# Nanobody mutations against a Bacillaceae 2Fe-2S iron-sulfur cluster-binding protein

Target sequence: MKKDASARKDSFPSAPIEKKKPQKRPMKSVRPDVKNQRIVLSQKGNKYYVQPEKGKVLLDAALKQSQDVDYKCRKGTCGKCAVTVESGKDWLMPPSEREQSRLKEQVNKGVRLACQAVTR

Starting nanobody: QVQLVESGGGLVQPGGSLRLSCAASGFTDSIFTMGWFRQDPGKEREFVAALNWDYGVTAYADSVKGRFTISRDNAKNTLYLQMNNPKPEDTAVYYCARTEGGGGFGRLDAYAYWGQGTQVTVSS

Computed backbone of the complex, before any changes:
Amino acid sequence: MKKDASARKDSFPSAPIEKKKPQKRPMKSVRPDVKNQRIVLSQKGNKYYVQPEKGKVLLDAALKQSQDVDYKCRKGTCGKCAVTVESGKDWLMPPSEREQSRLKEQVNKGVRLACQAVTR
Amino acid sequence: QVQLVESGGGLVQPGGSLRLSCAASGFTDSIFTMGWFRQDPGKEREFVAALNWDYGVTAYADSVKGRFTISRDNAKNTLYLQMNNPKPEDTAVYYCARTEGGGGFGRLDAYAYWGQGTQVTVSS
């Protein structure tokens, strides 16, 4: 796709996305419950908070929860959906063959392809 | 060439309604987000609402939730902003914007394409 040079404003602040704020501090003695079901992602210096949806693709869950992770191809080929998993790795199935092939060593550093990663 | 053209701006009374349109033409990609931003003179553009075209998911700034509705017509490649119960604080130039790829929502730097803007004035 050819990139068109459309107007860009040099004085842009990042416009904040409205996100629900956590109301509670982390629990000291963790019991498995719904409040601990969250994945924290980072991408391009932005953080995203995703409640896992059993068996769903991470990108689908993120977008349905208004977490605007960047992506493009949704096929695991372009890499635009790459995210670092800051916490909640246990809510994700192991990296797929597609993710391992595209990300290689980055998988060992906690990077996943949001369009390929599946939540438990 | 690619183009975003806003229309529907004008003068509206508080408590009335107005619908903005943004017609997109010349684009060949199928994965994108479109949104509305607004700007007062001398201030930075602020997010109003966005719609991920691929997933159909919407997001709104707190200041417009419950009053404004973003929607689309796929057949016409047109984005809408229904502005109900506008307030004087909603007076601004409203811009239509579009990303390359999905995501973006309220992040200004994600939007690669911008319309010319349409003035909305809410009488006080």
């Amino acid at each position: 796709m050819k990139k068109d040079a459309s107007a860009r404003k040099d004085s842009f602040p990042s416009a904040p996305i409205e996100k629900k704020k956590p109301q509670k501090r982390p629990m000291k003695s963790v019991r498995p419950d719904v409040k601990n079901q969250r994945i924290v992602l980072s991408q391009k210096g932005n953080k995203y908070y995703v409640q896992p949806e059993k068996g769903k693709v991470l990108l689908d869950a993120a977008l349905k929860q208004s977490q605007d992770v960047d992506y493009k191809c949704r096929k695991g080929t372009c890499g635009k959906c790459a995210v670092t998993v800051e916490s909640g790795k246990d809510w994700l199935m192991p990296p797929s063959e597609r993710e391992q092939s595209r990300l290689k060593e980055q998988v060992n550093k906690g990077v996943r392809l949001a369009c390929q990663a599946v939540t438990r | 060439q690619v183009q975003l053209v806003e229309s529907g701006g004008g003068l509206v009374q508080p408590g009335g309604s107005l619908r903005l349109s943004c017609a997109a033409s010349g684009f060949t990609d199928s994965i994108f987000t479109m949104g509305w931003f607004r700007q007062d003179p001398g201030k930075e553009r602020e997010f109003v609402a966005a719609l991920n075209w691929d997933y159909g998911v919407t997001a709104y700034a707190d200041s417009v939730k419950g009053r404004f509705t973003i929607s689309r017509d796929n057949a016409k490649n047109t984005l809408y902003l229904q502005m109900n119960n506008p307030k004087p604080e909603d007076t601004a130039v409203y811009y239509c914007a579009r990303t390359e790829g999905g995501g973006g929502f309220g992040r200004l730097d994600a939007y690669a394409y911008w319309g010319q803007g349409t003035q909305v004035t809410v009488s006080s």

The site combined helical residues of the target (Leu59, Asp60, Leu63, Lys64) and strand residues (Asn46, Tyr48) with loops, chiefly Ser66 and Asp68 through Arg74. The starting binder met it with all three CDRs. All structures and binding outcomes here were computed, not measured.

Numbering is sequential along each chain, with no antibody scheme applied. Every mutation was in the binder, and each mutant was compared with the parent sequence, meaning the best design up to that point.

## 1. G103L

With G103L in place, the binder was predicted to underperform the parent sequence by a wide margin. Gly103 in CDR3 had only grazed target Asp68, Val69, Asp70 and Tyr71, and the leucine mutant had no reliable pose. Its neighbour Gly102 formed a backbone-to-backbone hydrogen bond with target Tyr71, so the chains may have run too close for a side chain.

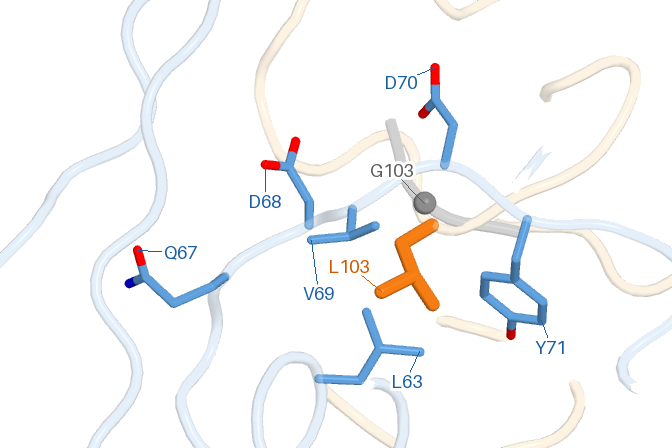
G103L laid onto the parent pose near target Asp68 to Tyr71, with the old side chain gray, the new one orange and target residues blue. Here and below, any dashes link polar atoms that lie close in one sampled model; only those that persist from model to model count as bonds in the text.

## 2. V57I and G106Y

V57I and G106Y together made the binder more potent at binding in the prediction, and this mutant became the parent sequence. In CDR2, Val57 had brushed target Leu63 and Ser66, whereas the longer isoleucine packed against Leu63 and Lys64. In CDR3, Gly106 had skimmed target Ala15 and Asp68, whereas tyrosine rested on Asp68 and hydrogen-bonded to it through its own backbone.

Both larger residues plausibly filled loose parts of the interface. The pose also shifted, and neither mutation could be credited alone.

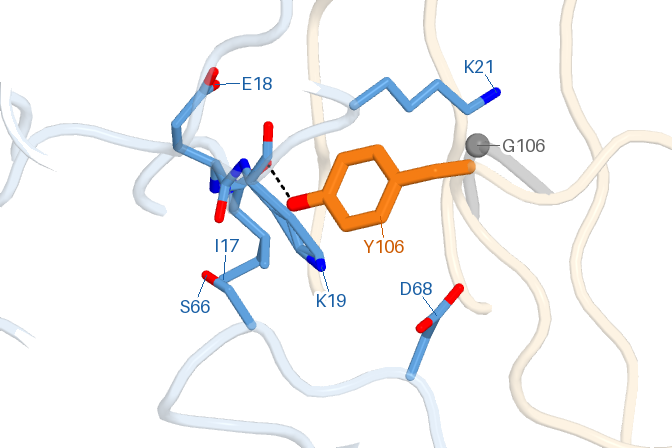
G106Y near target Ser66 and Asp68, with the old binder laid onto the new pose.

## 3. D54Y

The D54Y mutant's predicted grip on the target was far looser than the parent's. Asp54 in CDR2 had packed against and hydrogen-bonded to target Tyr71 while forming a salt bridge with target Arg74. No dependable pose emerged with tyrosine, probably because a bulky neutral ring could not replace that compact negative charge.

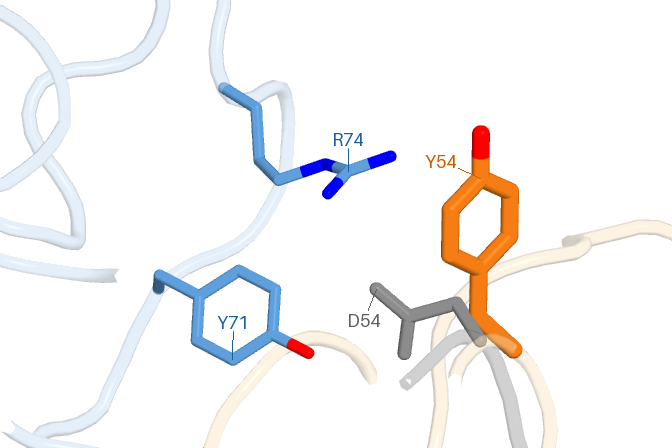
D54Y laid onto the parent pose beside target Tyr71 and Arg74.

## 4. Y106T and R107K

With Y106T and R107K applied, modelled binding was greatly reduced, and the binder could not be placed with confidence. Binder Tyr106 had lain against target Asp68. Binder Arg107 had formed salt bridges with target Asp68 and Asp70, plus hydrogen bonds to Tyr48 and the Asp68 backbone.

Lysine keeps the charge but lacks arginine's broad array of hydrogen-bond donors, and threonine offers less packing surface than tyrosine. Either loss could have been responsible.

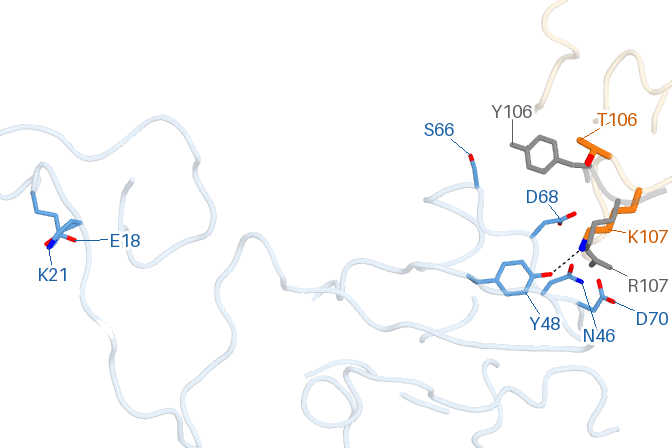
Y106T and R107K near target Tyr48, Asp68 and Asp70.

## 5. G103A and G104S

The binder bearing G103A and G104S was expected to engage the target much less tightly than the parent sequence. Binder Gly103 had lightly touched target residues 68 to 71, and Gly104 had shared a backbone-to-backbone hydrogen bond with target Asp68. Even these small side chains left no convincing pose, suggesting that at least one position needed glycine's size or flexibility.

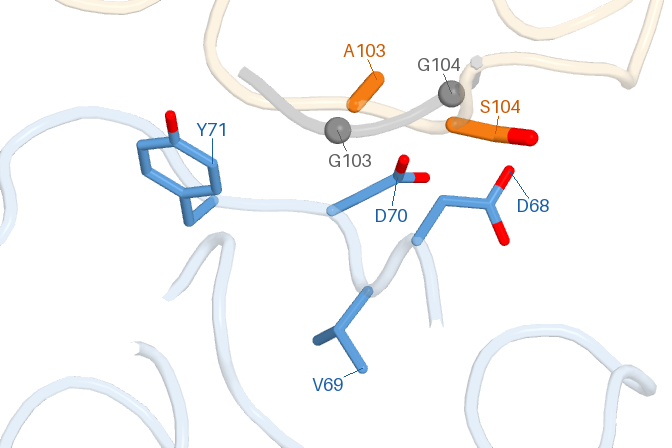
G103A and G104S laid onto the parent pose along target Asp68 to Tyr71.

## 6. A59I and G101Y

In the computational screen, A59I with G101Y was predicted to weaken binding sharply, and no trustworthy pose remained. Ala59 in CDR2 had made no lasting target contact, while Gly101 in CDR3 had just reached target Tyr71 and Lys72. Tyrosine may have crowded that loop, though the isoleucine could not be ruled out.

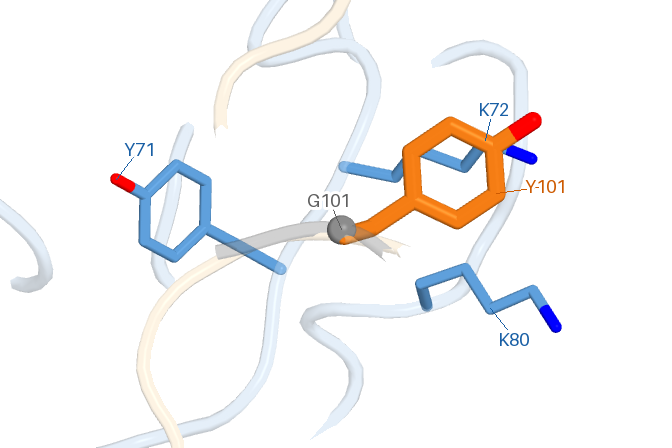
G101Y laid onto the parent pose near target Tyr71 and Lys72.

## 7. A112K

With A112K in place, the binder was predicted to outperform the parent sequence, which it replaced. Neither alanine nor lysine at this CDR3 position held a steady contact with the target. The pose shifted, but the contacts did not explain the gain.

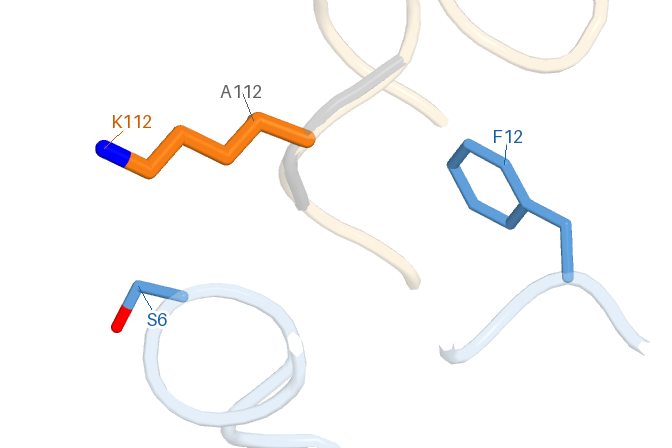
A112K with target Ser6 and Phe12, the old binder laid onto the new pose.

## 8. R107Y

R107Y rendered the binder far less potent at binding in the model. Arg107 in CDR3 had bridged the negative charges of target Asp68 and Asp70, and the tyrosine mutant lacked a credible pose. Since tyrosine is neutral, losing those salt bridges was a likely cause, although mutant 4 left open whether charge alone would suffice.

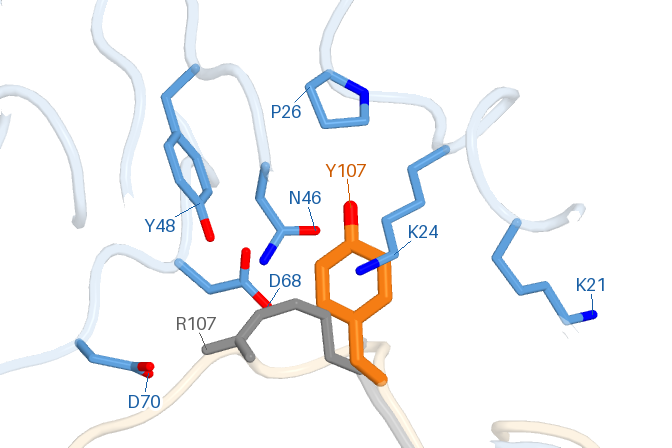
R107Y laid onto the parent pose near target Tyr48, Asp68 and Asp70.

## 9. A110S

The A110S mutant's computed hold on the target was much looser than the parent's. Ala110 in CDR3 had no persistent target contact, yet adding a hydroxyl left the pose uncertain. The contacts offered no reason for so large an effect.

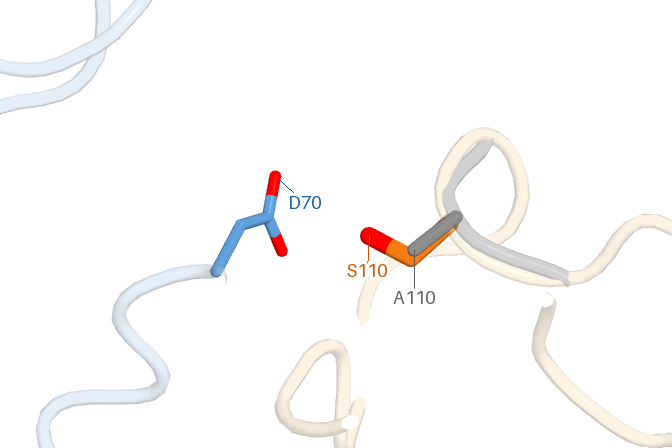
A110S laid onto the parent pose near target Asp70.

## 10. G103L in the updated parent

With G103L applied to the parent carrying V57I, G106Y and A112K, predicted binding was heavily reduced. Binder Gly103 still skirted target Asp68 to Tyr71, and leucine again gave no reliable pose. The mutations retained since mutant 1 had apparently not made room for it.

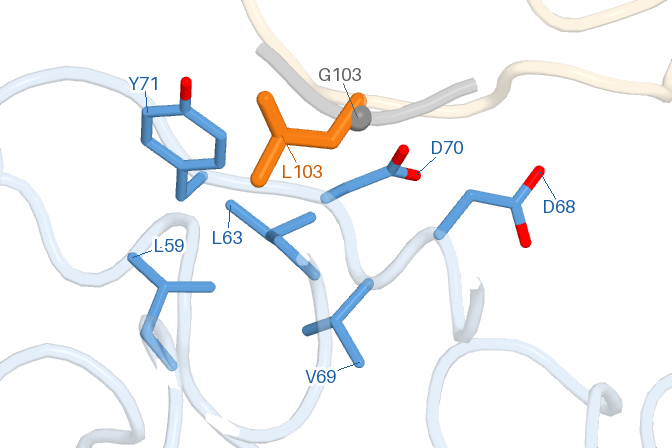
G103L laid onto the parent pose near target Leu63 and Asp68 to Tyr71.

## 11. D109V

The binder bearing D109V was predicted to engage the target less tightly than the parent sequence. Neither aspartate nor valine at this CDR3 position touched the target consistently. The pose shifted and the backbone of binder Glu100 gained a hydrogen bond to target Lys80, so the contacts did not account for the decline, and a new bond did not guarantee a better design.

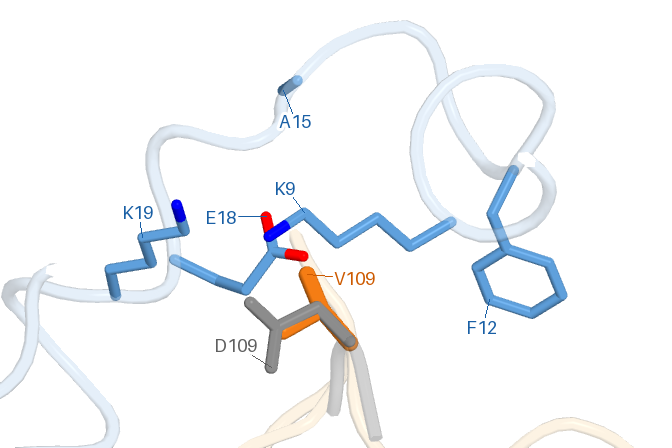
D109V with target Lys9, Phe12, Ala15, Glu18 and Lys19.

## 12. G103F and G104H

G103F with G104H was predicted to weaken binding severely, leaving no well-defined pose. The two binder glycines had run alongside target residues 68 to 71, with Gly104 bonded backbone to backbone with Asp68. Two rings probably could not fit there, consistent with the result for even alanine and serine.

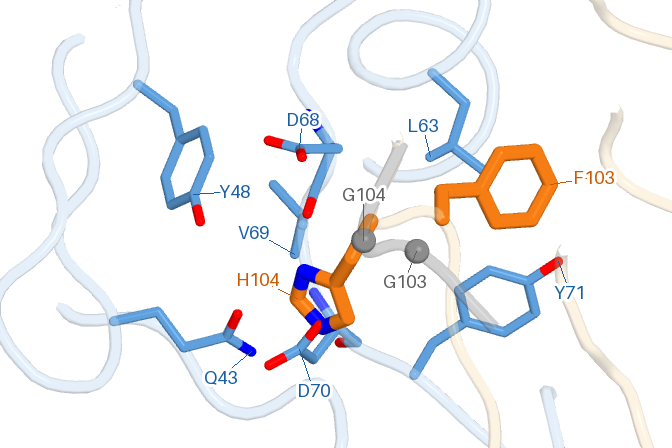
G103F and G104H laid onto the parent pose near target Asp68 to Tyr71.

## 13. G103M

With G103M in place, the binder fell far short of the parent sequence in predicted binding. Glycine's faint contacts with target Asp68 to Tyr71 gave way to an unresolved pose. Methionine is unbranched and more flexible than leucine, so the difficulty at binder position 103 may have been having a side chain at all.

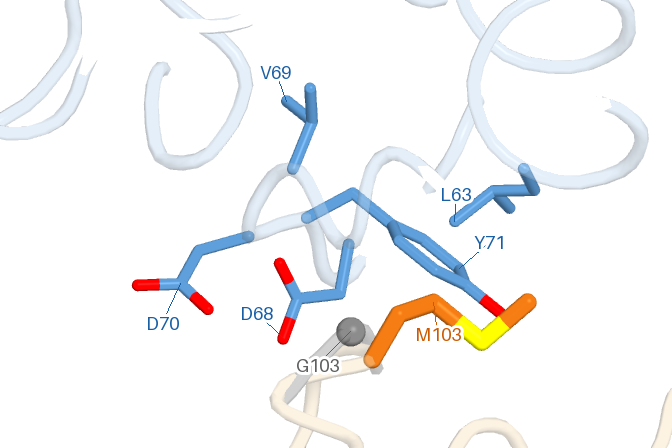
G103M laid onto the parent pose near target Leu63 and Asp68 to Tyr71.

## 14. Y55W

Y55W left the binder much less potent at binding, according to the prediction. Tyr55 in CDR2 had nestled among target Asp60, Leu63, Tyr71 and Arg74, hydrogen-bonding to Asp60 and Arg74. Tryptophan yielded no dependable pose. Although also aromatic, it is larger and has no hydroxyl, so it probably suited neither the space nor the polar partners.

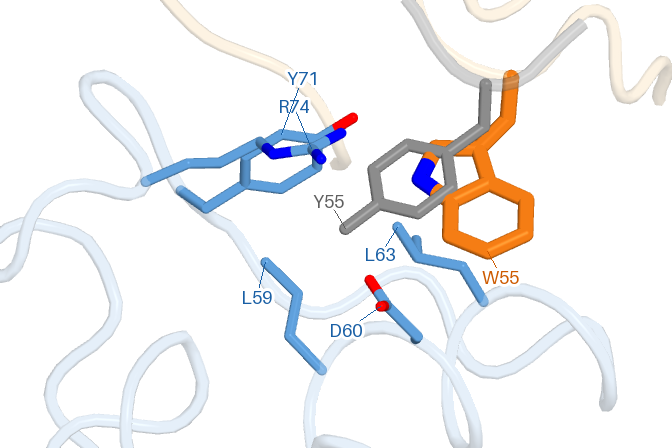
Y55W among target Leu59, Asp60, Leu63, Tyr71 and Arg74.

## 15. N52D and A110S

With N52D and A110S, the predicted grip on the target was tighter than before, and both mutations were kept. In CDR2, Asp52 preserved asparagine's hydrogen bond to target Tyr71 and also packed against it. A carboxylate is a good acceptor for a tyrosine hydroxyl, which may have helped. In CDR3, Ser110 lightly touched target Asp70, where alanine had made no steady contact. The pose shifted, and binder Tyr55 gained packing against target Leu59.

A110S alone had fared much worse in this same parent, so adding N52D reversed its predicted outcome. N52D was never tried alone, leaving it unknown whether the serine helped or was merely tolerated.

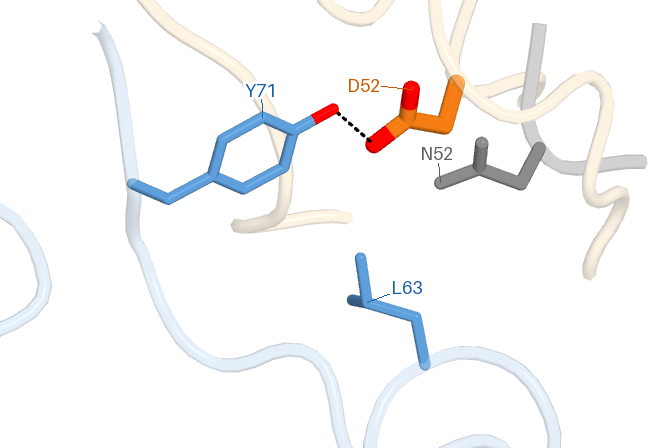
N52D near target Leu63 and Tyr71.

## The final design and what the target favors

Mutant 15 was the best overall, carrying N52D, V57I, G106Y, A110S and A112K. It had a confidently modelled interface and was predicted to bind far better than the starting nanobody.

Final sequence: QVQLVESGGGLVQPGGSLRLSCAASGFTDSIFTMGWFRQDPGKEREFVAALDWDYGITAYADSVKGRFTISRDNAKNTLYLQMNNPKPEDTAVYYCARTEGGGGFYRLDSYKYWGQGTQVTVSS

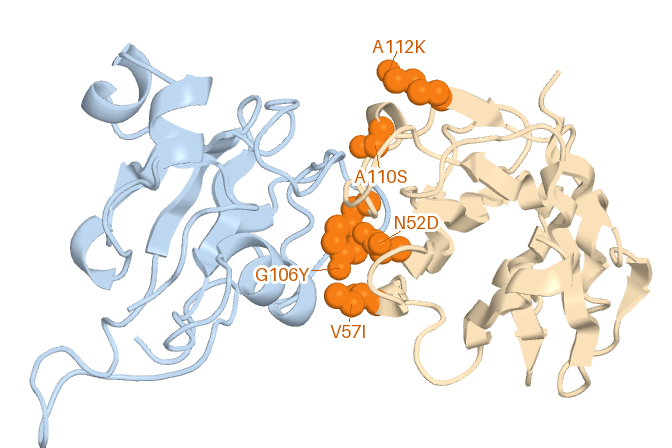
The final complex, with the target pale blue, the binder pale orange and side chains that differ from the start shown as orange spheres.

The predictions favored surrounding target Tyr71. Binder Ile31 packed against it, Asp52 and Asp54 hydrogen-bonded to it, and Asp54 also paired with target Arg74. Binder position 55 favored tyrosine, bonded to target Asp60 and sharing the Leu63 surface with the binder's hydrophobic Ile57 and Phe105.

Along target Asp68 to Tyr71, they favored keeping binder glycines 101 to 104, with 102 and 104 supplying backbone hydrogen bonds. The evidence was clearest at 103, the only one mutated alone. Binder Phe105 and Tyr106 covered target Asp68, and position 107 favored arginine, which reached target Asp70 and Tyr48. Binder Lys112 and Asp109 were also preferred, for reasons the contacts did not reveal.

The predictions argued against adding side chains to the glycine run, replacing the charges at binder positions 54 and 107 with tyrosine, enlarging Tyr55 to tryptophan, or introducing Ser110 without Asp52.